A methionine on a strand of the target, set among other methionines and histidines, marks this binding site. The target is a copper(I)-binding protein from Sphingomonadaceae, and the binder is an 87-residue minibinder. All structures and binding effects here come from computer prediction, not from experiments.

Target sequence: MRFPITAAIASIALFACSSAEEAAPLETVENAWVRLPAVDGRPAAAYFMLNGGEAGDTLLAVDSERVATIELHETTMEDGVMRMRPIMSADVPAGETVAFEPGGRHAMLFGIDPEITPGTSVSLNFRFDSGRDVSVDAVTIAAGGDAPFEAAQPE

Starting binder: MSEEELKRYMDRLEILLMEAFDLLSEGADEITVKFHVDSDNERVKRIVKRFIKEELRIQLKFAEERGENFYATVEREGNDFIVYLRR

Modelled complex:
Amino acid sequence: MRFPITAAIASIALFACSSAEEAAPLETVENAWVRLPAVDGRPAAAYFMLNGGEAGDTLLAVDSERVATIELHETTMEDGVMRMRPIMSADVPAGETVAFEPGGRHAMLFGIDPEITPGTSVSLNFRFDSGRDVSVDAVTIAAGGDAPFEAAQPE
Amino acid sequence: MSEEELKRYMDRLEILLMEAFDLLSEGADEITVKFHVDSDNERVKRIVKRFIKEELRIQLKFAEERGENFYATVEREGNDFIVYLRR
Repeated sequence: MRFPITAAIASIALFACSSAEEAAPLETVENAWVRLPAVDGRPAAAYFMLNGGEAGDTLLAVDSERVATIELHETTMEDGVMRMRPIMSADVPAGETVAFEPGGRHAMLFGIDPEITPGTSVSLNFRFDSGRDVSVDAVTIAAGGDAPFEAAQPE
Repeated sequence: MSEEELKRYMDRLEILLMEAFDLLSEGADEITVKFHVDSDNERVKRIVKRFIKEELRIQLKFAEERGENFYATVEREGNDFIVYLRR
């Protein structure tokens, strides 16, 4: 009759490695914020992050019940020269994050409700080519205020 | 050009200038903003130039309130407005 032996040393350490905590899925739209105009009747600008998810998508429009018209624009920089042009859509490739940020792309908000004050939120609805609609609450900041989010590194 | 169209040009220009100041505050040394107005009407171009100067005053005041002093000039070449911004 023989007692079993023990080469059991290895059993400890690697149990802890396997808990790949399931990462929460990224929201389709994150860090949405609006800079309110310095003068009533002038436009606001909205900025946000778009996550493409597994399949990717294309943003077609942004809407709000508190805003009369929203246009998408892209700012380009070449040799220190800024120019702006309208765009009809924004692609968000699968697995990627696309930022709408100052000096890049933004949503231009015409006719924003003048009763919105800095620090409150405004609802934005994002319409995608896939047929998905996503609503988020955007943080509002004053015209001279700082951006409320640090630039997130994609991936 | 209608008043609505002109307002749309000025609104776009306001956002572009605001974003240029954001980039300066983030550390850019200089930025040039070039903006085209599709009009041969000299009155329209004077209105746009006056609007640029007003917007620059607003943005320079916001910067000053943050302890930043920037320099801004505006030039016009035909239908193009060119705004030079620097530290």

That methionine is the target's M82. The binder's first strand pairs with it, the first helix lies across the site, and the second helix reaches nearby target loops. Every substitution is in the binder, and each mutant is compared with the reference, the best design so far.

If the E19N/F62I mutant were built, would it beat the reference at binding the target?

Prediction: Probably not; it would fall short. On the first helix, E19 hydrogen-bonds to target Y47, T75, H106 and the G103 backbone, whereas the shorter asparagine keeps only the bond to Y47. On the second helix, F62 rests against target A38, A143 and G144, which isoleucine merely grazes. Either loss could be responsible.

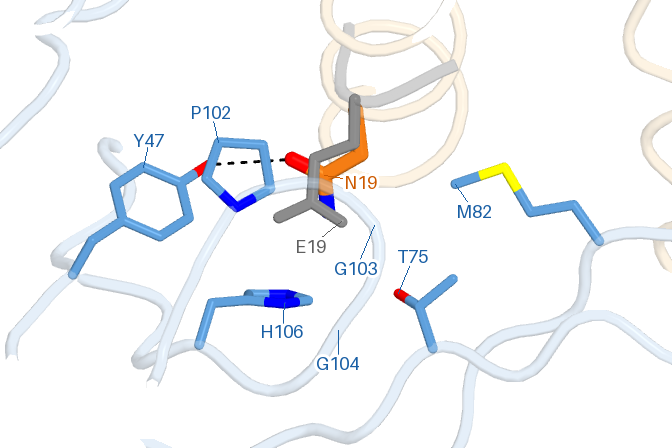
E19N beside target Y47, T75 and H106, with the old side chain gray, the new one orange and target residues blue. Dashes in these pictures mark polar contacts in a single prediction; some don't hold up in repeat predictions, and the text doesn't count them.

Does E19D alone improve binding over the reference?

Prediction: No, binding declines. Aspartate keeps the charge and the bonds to target Y47 and G103, but loses T75 and H106. Binder R12 also loses its salt bridge to target E71. Being one carbon shorter probably leaves aspartate unable to span this polar pocket.

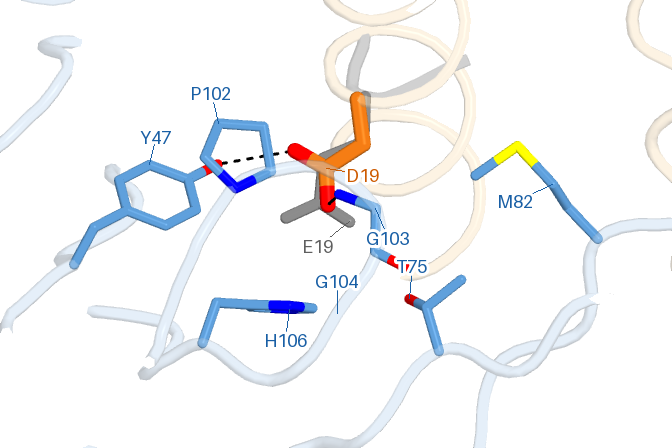
E19D with target Y47, T75, G103 and H106.

Is complex formation favoured or disfavoured by M18K?

Prediction: Disfavoured. M18, on the first helix, lies against target R35. Lysine gives up that contact and only brushes target P37, A38 and P43, plausibly because the arginine repels its positive charge.

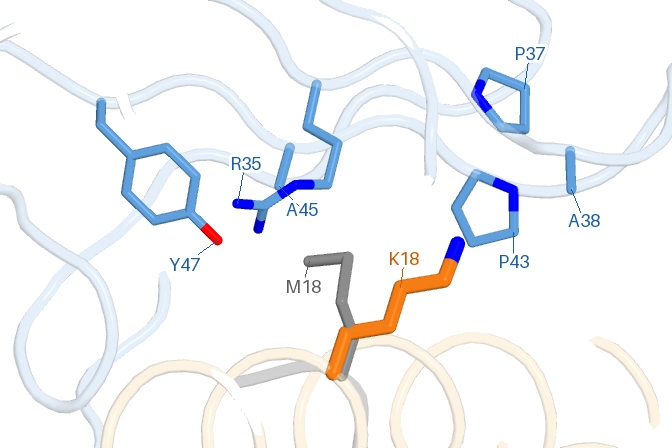
M18K with target R35, P37, A38 and P43.

Is there any binding benefit from E19Q?

Prediction: Yes, a benefit. Glutamine has glutamate's length and keeps the hydrogen bonds to target Y47, T75, H106 and G103. The contacts show no obvious gain, but a neutral amide may cost less to bury than a carboxylate. This mutant becomes the reference.

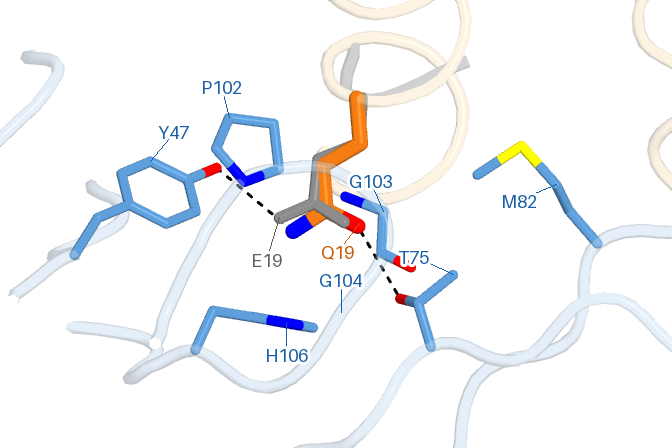
E19Q with target Y47, T75, G103 and H106.

Does D22N/K34Q leave binding increased, decreased or unchanged?

Prediction: Greatly decreased. D22, on the first helix, forms a salt bridge with target R35 and touches P102, while asparagine hardly reaches R35. Binder Q19 also loses target Y47 and P102. On the strand, Q34 replaces a like-charge encounter with target R83 by a hydrogen bond. That looks helpful, so the lost salt bridge is the likelier cause, though neither substitution is tried alone.

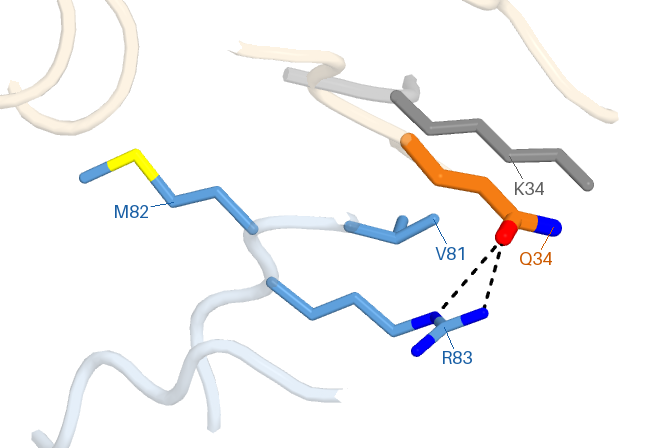
K34Q with target V81, M82 and R83.

Is the M18E mutant a poorer binder than the reference?

Prediction: No, it is a better binder. Glutamate lies against target R35 as methionine does, and adds a salt bridge. Together with the lysine result, this suggests that charge complementarity matters here. M18E joins E19Q in the reference.

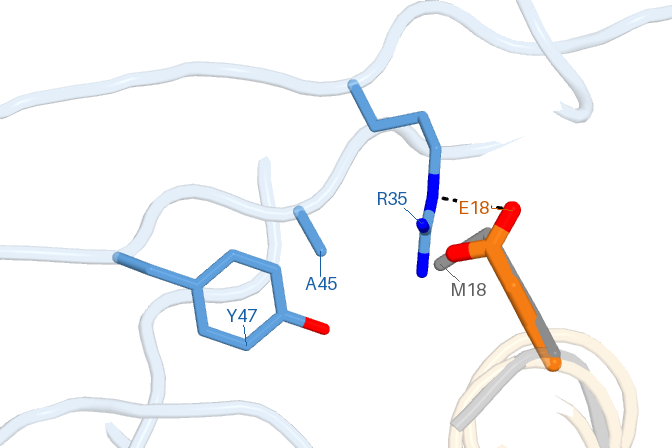
M18E with target R35, A45 and Y47.

If E55G were built, would it outdo the reference?

Prediction: Probably not; they would be about even. Glycine removes the salt bridge from the second helix to target R42, while binder F51 comes to rest against that arginine. The bridge may contribute little, or the new packing may compensate.

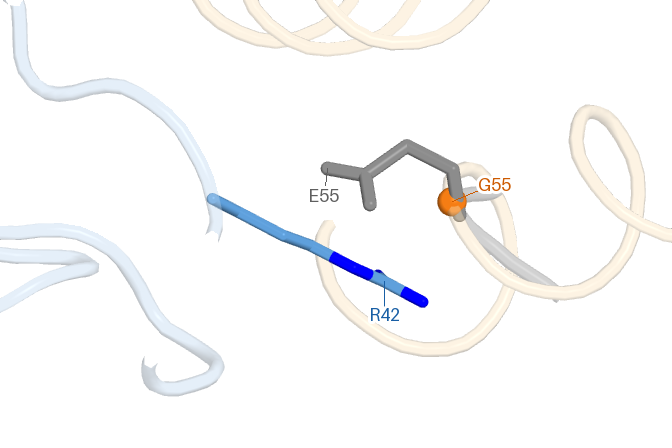
E55G with target R42.

Compared with the reference, does K7T show improved binding?

Prediction: No, binding is on a par. K7, early in the first helix, hydrogen-bonds to the backbone of target G41, whereas threonine finds no lasting partner. Binder F51 again meets target R42. The lysine's bond appears dispensable.

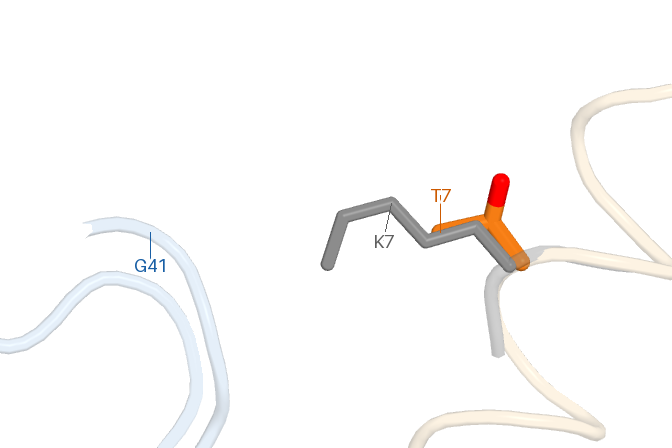
K7T with target G41.

Does L23V favour or disfavour complex formation?

Prediction: Neither; formation is essentially unaffected. L23, late in the first helix, packs against target M82. The smaller valine only skims M77, M82 and G103, and binder V33 loses M82 too. Other binder residues still surround that methionine, which may explain the tolerance.

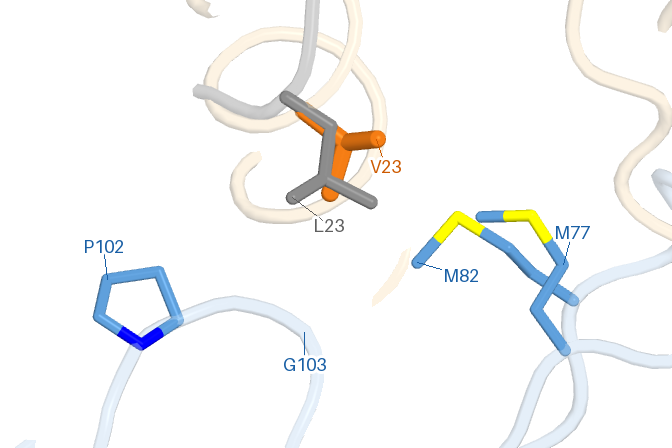
L23V with target M77, M82 and G103.

Does E18D/A20P bring any binding benefit?

Prediction: None; it is a severe liability. In the reference, E18 pairs with target R35 and A20 touches target M82. The mutant cannot be placed reliably on the target, so its contacts are unknown. Proline may disrupt the first helix and aspartate shortens the reach toward R35, but their effects cannot be separated.

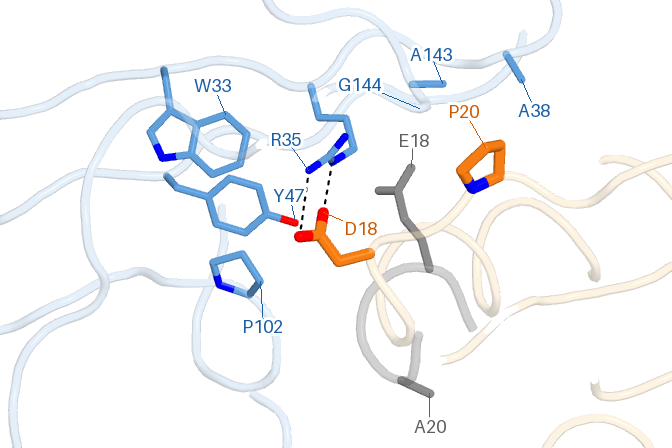
E18D/A20P with target residues including R35, Y47 and P102.

How would you classify the effect of L16M on binding?

Prediction: About unchanged. L16, in the middle of the first helix, contacts target T75, M82, R83 and M84. Methionine keeps all but T75, and binder L23 picks up target M77. Either nonpolar side chain seems to suit this patch.

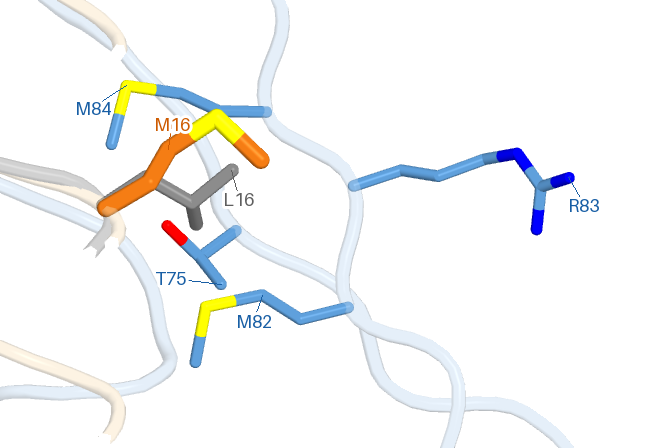
L16M with target T75, M82, R83 and M84.

Is D11T/T32N a weaker binder than the reference?

Prediction: Yes, much weaker. On the first helix, T11 touches target P43 and F110 just as D11 does. On the strand, N32 keeps the contact with target V81 and the backbone bond to M82, but loses the one to G80. Asparagine favours strands less than threonine does, yet the contacts hardly explain so large a drop, and either substitution may contribute.

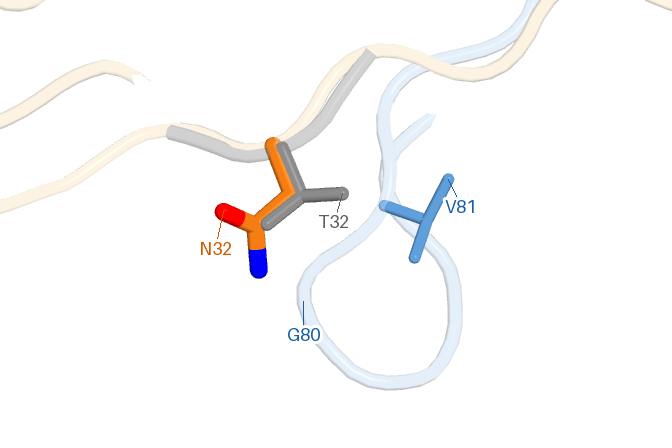
T32N with target G80 and V81.

Would Q19E/F62L, once built, bind better than the reference?

Prediction: Probably not; it would fall behind. Glutamate keeps glutamine's hydrogen bonds but restores the charge, while L62 holds target A143 and G144 and loses A38. The result fits the earlier preference for Q19, although the smaller side chain at 62 may share the blame.

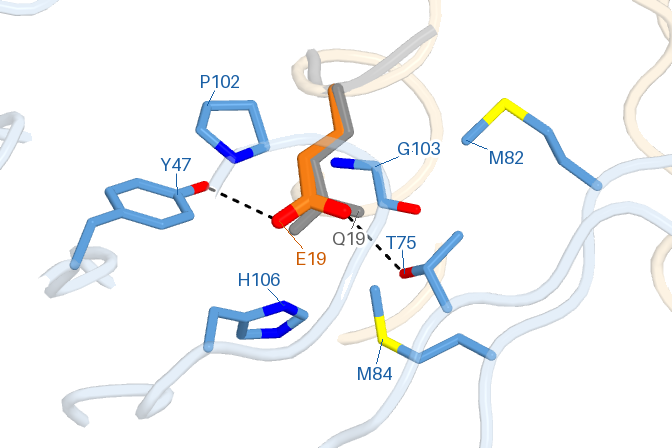
Q19E with target Y47, T75, G103 and H106.

Does binding improve on the reference with R12F/A20W?

Prediction: No, it declines. On the first helix, F12 touches target H73, M84 and M108 as R12 does, and W20 takes over alanine's contact with target M82. Binder Q19 loses its bond to target T75, and binder R8 and L16 lose target F110 and R83 respectively. The added bulk may shift the helix, though which ring is responsible is unclear.

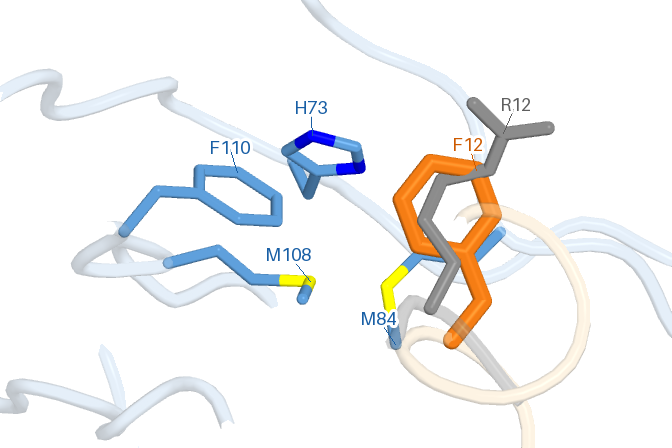
R12F with target H73, M84, M108 and F110.

Is the complex favoured or disfavoured by R12M/E14T?

Prediction: Favoured. M12 keeps arginine's contacts with target H73 and M84 but not M108. Nearby on the helix, T14 trades glutamate's salt bridge with target R42 for packing against P43, and binder F51 settles against R42. A flexible, uncharged side chain at 12 may suit the methionine-rich surface, but the credit belongs to the pair. Both substitutions enter the reference.

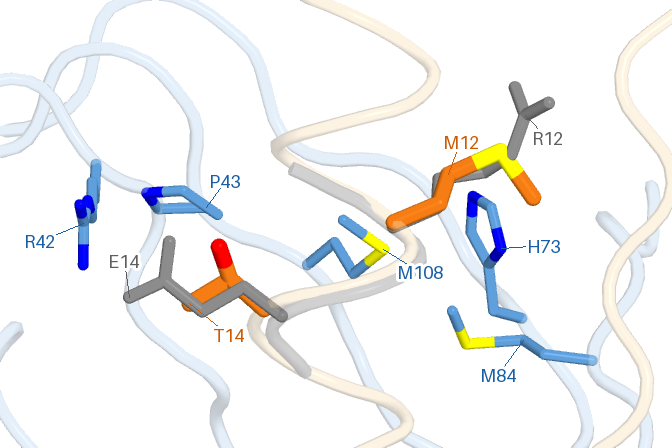
R12M/E14T with target R42, P43, H73, M84 and M108.

Is anything gained in binding from L16E/E55K?

Prediction: No, it is a liability. L16 packs against target M82 and M84, whereas glutamate keeps only M84, and binder L23 also loses M82. K55 replaces the salt bridge to target R42 with a like charge, although binder D11 now pairs with that arginine. Since glycine is tolerated at 55, a charge in the nonpolar patch at 16 is a plausible cause, but repulsion from K55 could also matter.

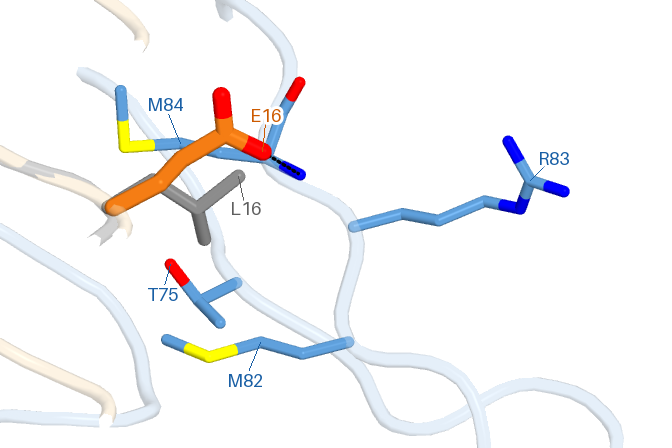
L16E with target T75, M82, R83 and M84.

The best design overall carries R12M/E14T/M18E/E19Q. It is predicted to bind far better than the starting binder, with a confidently modelled interface.

Final binder: MSEEELKRYMDMLTILLEQAFDLLSEGADEITVKFHVDSDNERVKRIVKRFIKEELRIQLKFAEERGENFYATVEREGNDFIVYLRR

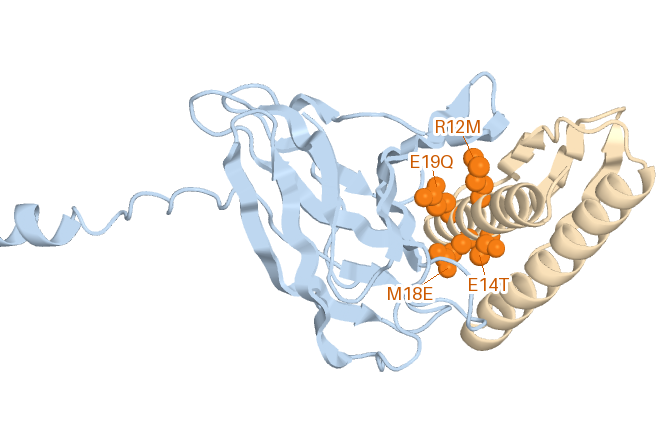
The final complex, with the target pale blue, the binder pale orange and side chains that differ from the start as orange spheres.

The predictions favour a binder whose first helix carries most of the interface. Position 19 does best with glutamine, long and neutral, reaching target Y47, T75, H106 and G103. Target R35 calls for negative charge: glutamate at binder position 18 and, on less direct evidence, aspartate at 22. The target's methionines are matched by nonpolar binder residues, with I15, leucine or methionine at 16, and A20, while M12 and T14 are favoured as a pair. The modelled complex also keeps binder T32 and K34 paired with the backbone of target M82, and binder F62 against target A38, A143 and G144. Binder positions 7, 23 and 55 each tolerate a smaller residue.

The predictions argue against lysine at 18 and against shortening the side chain at 19. Proline or a bulky ring at 20, phenylalanine at 12, charge at 16, lysine at 55, aspartate at 18, and replacements for D11, D22, T32, K34 or F62 also deserve caution, though each appears only in a double mutant.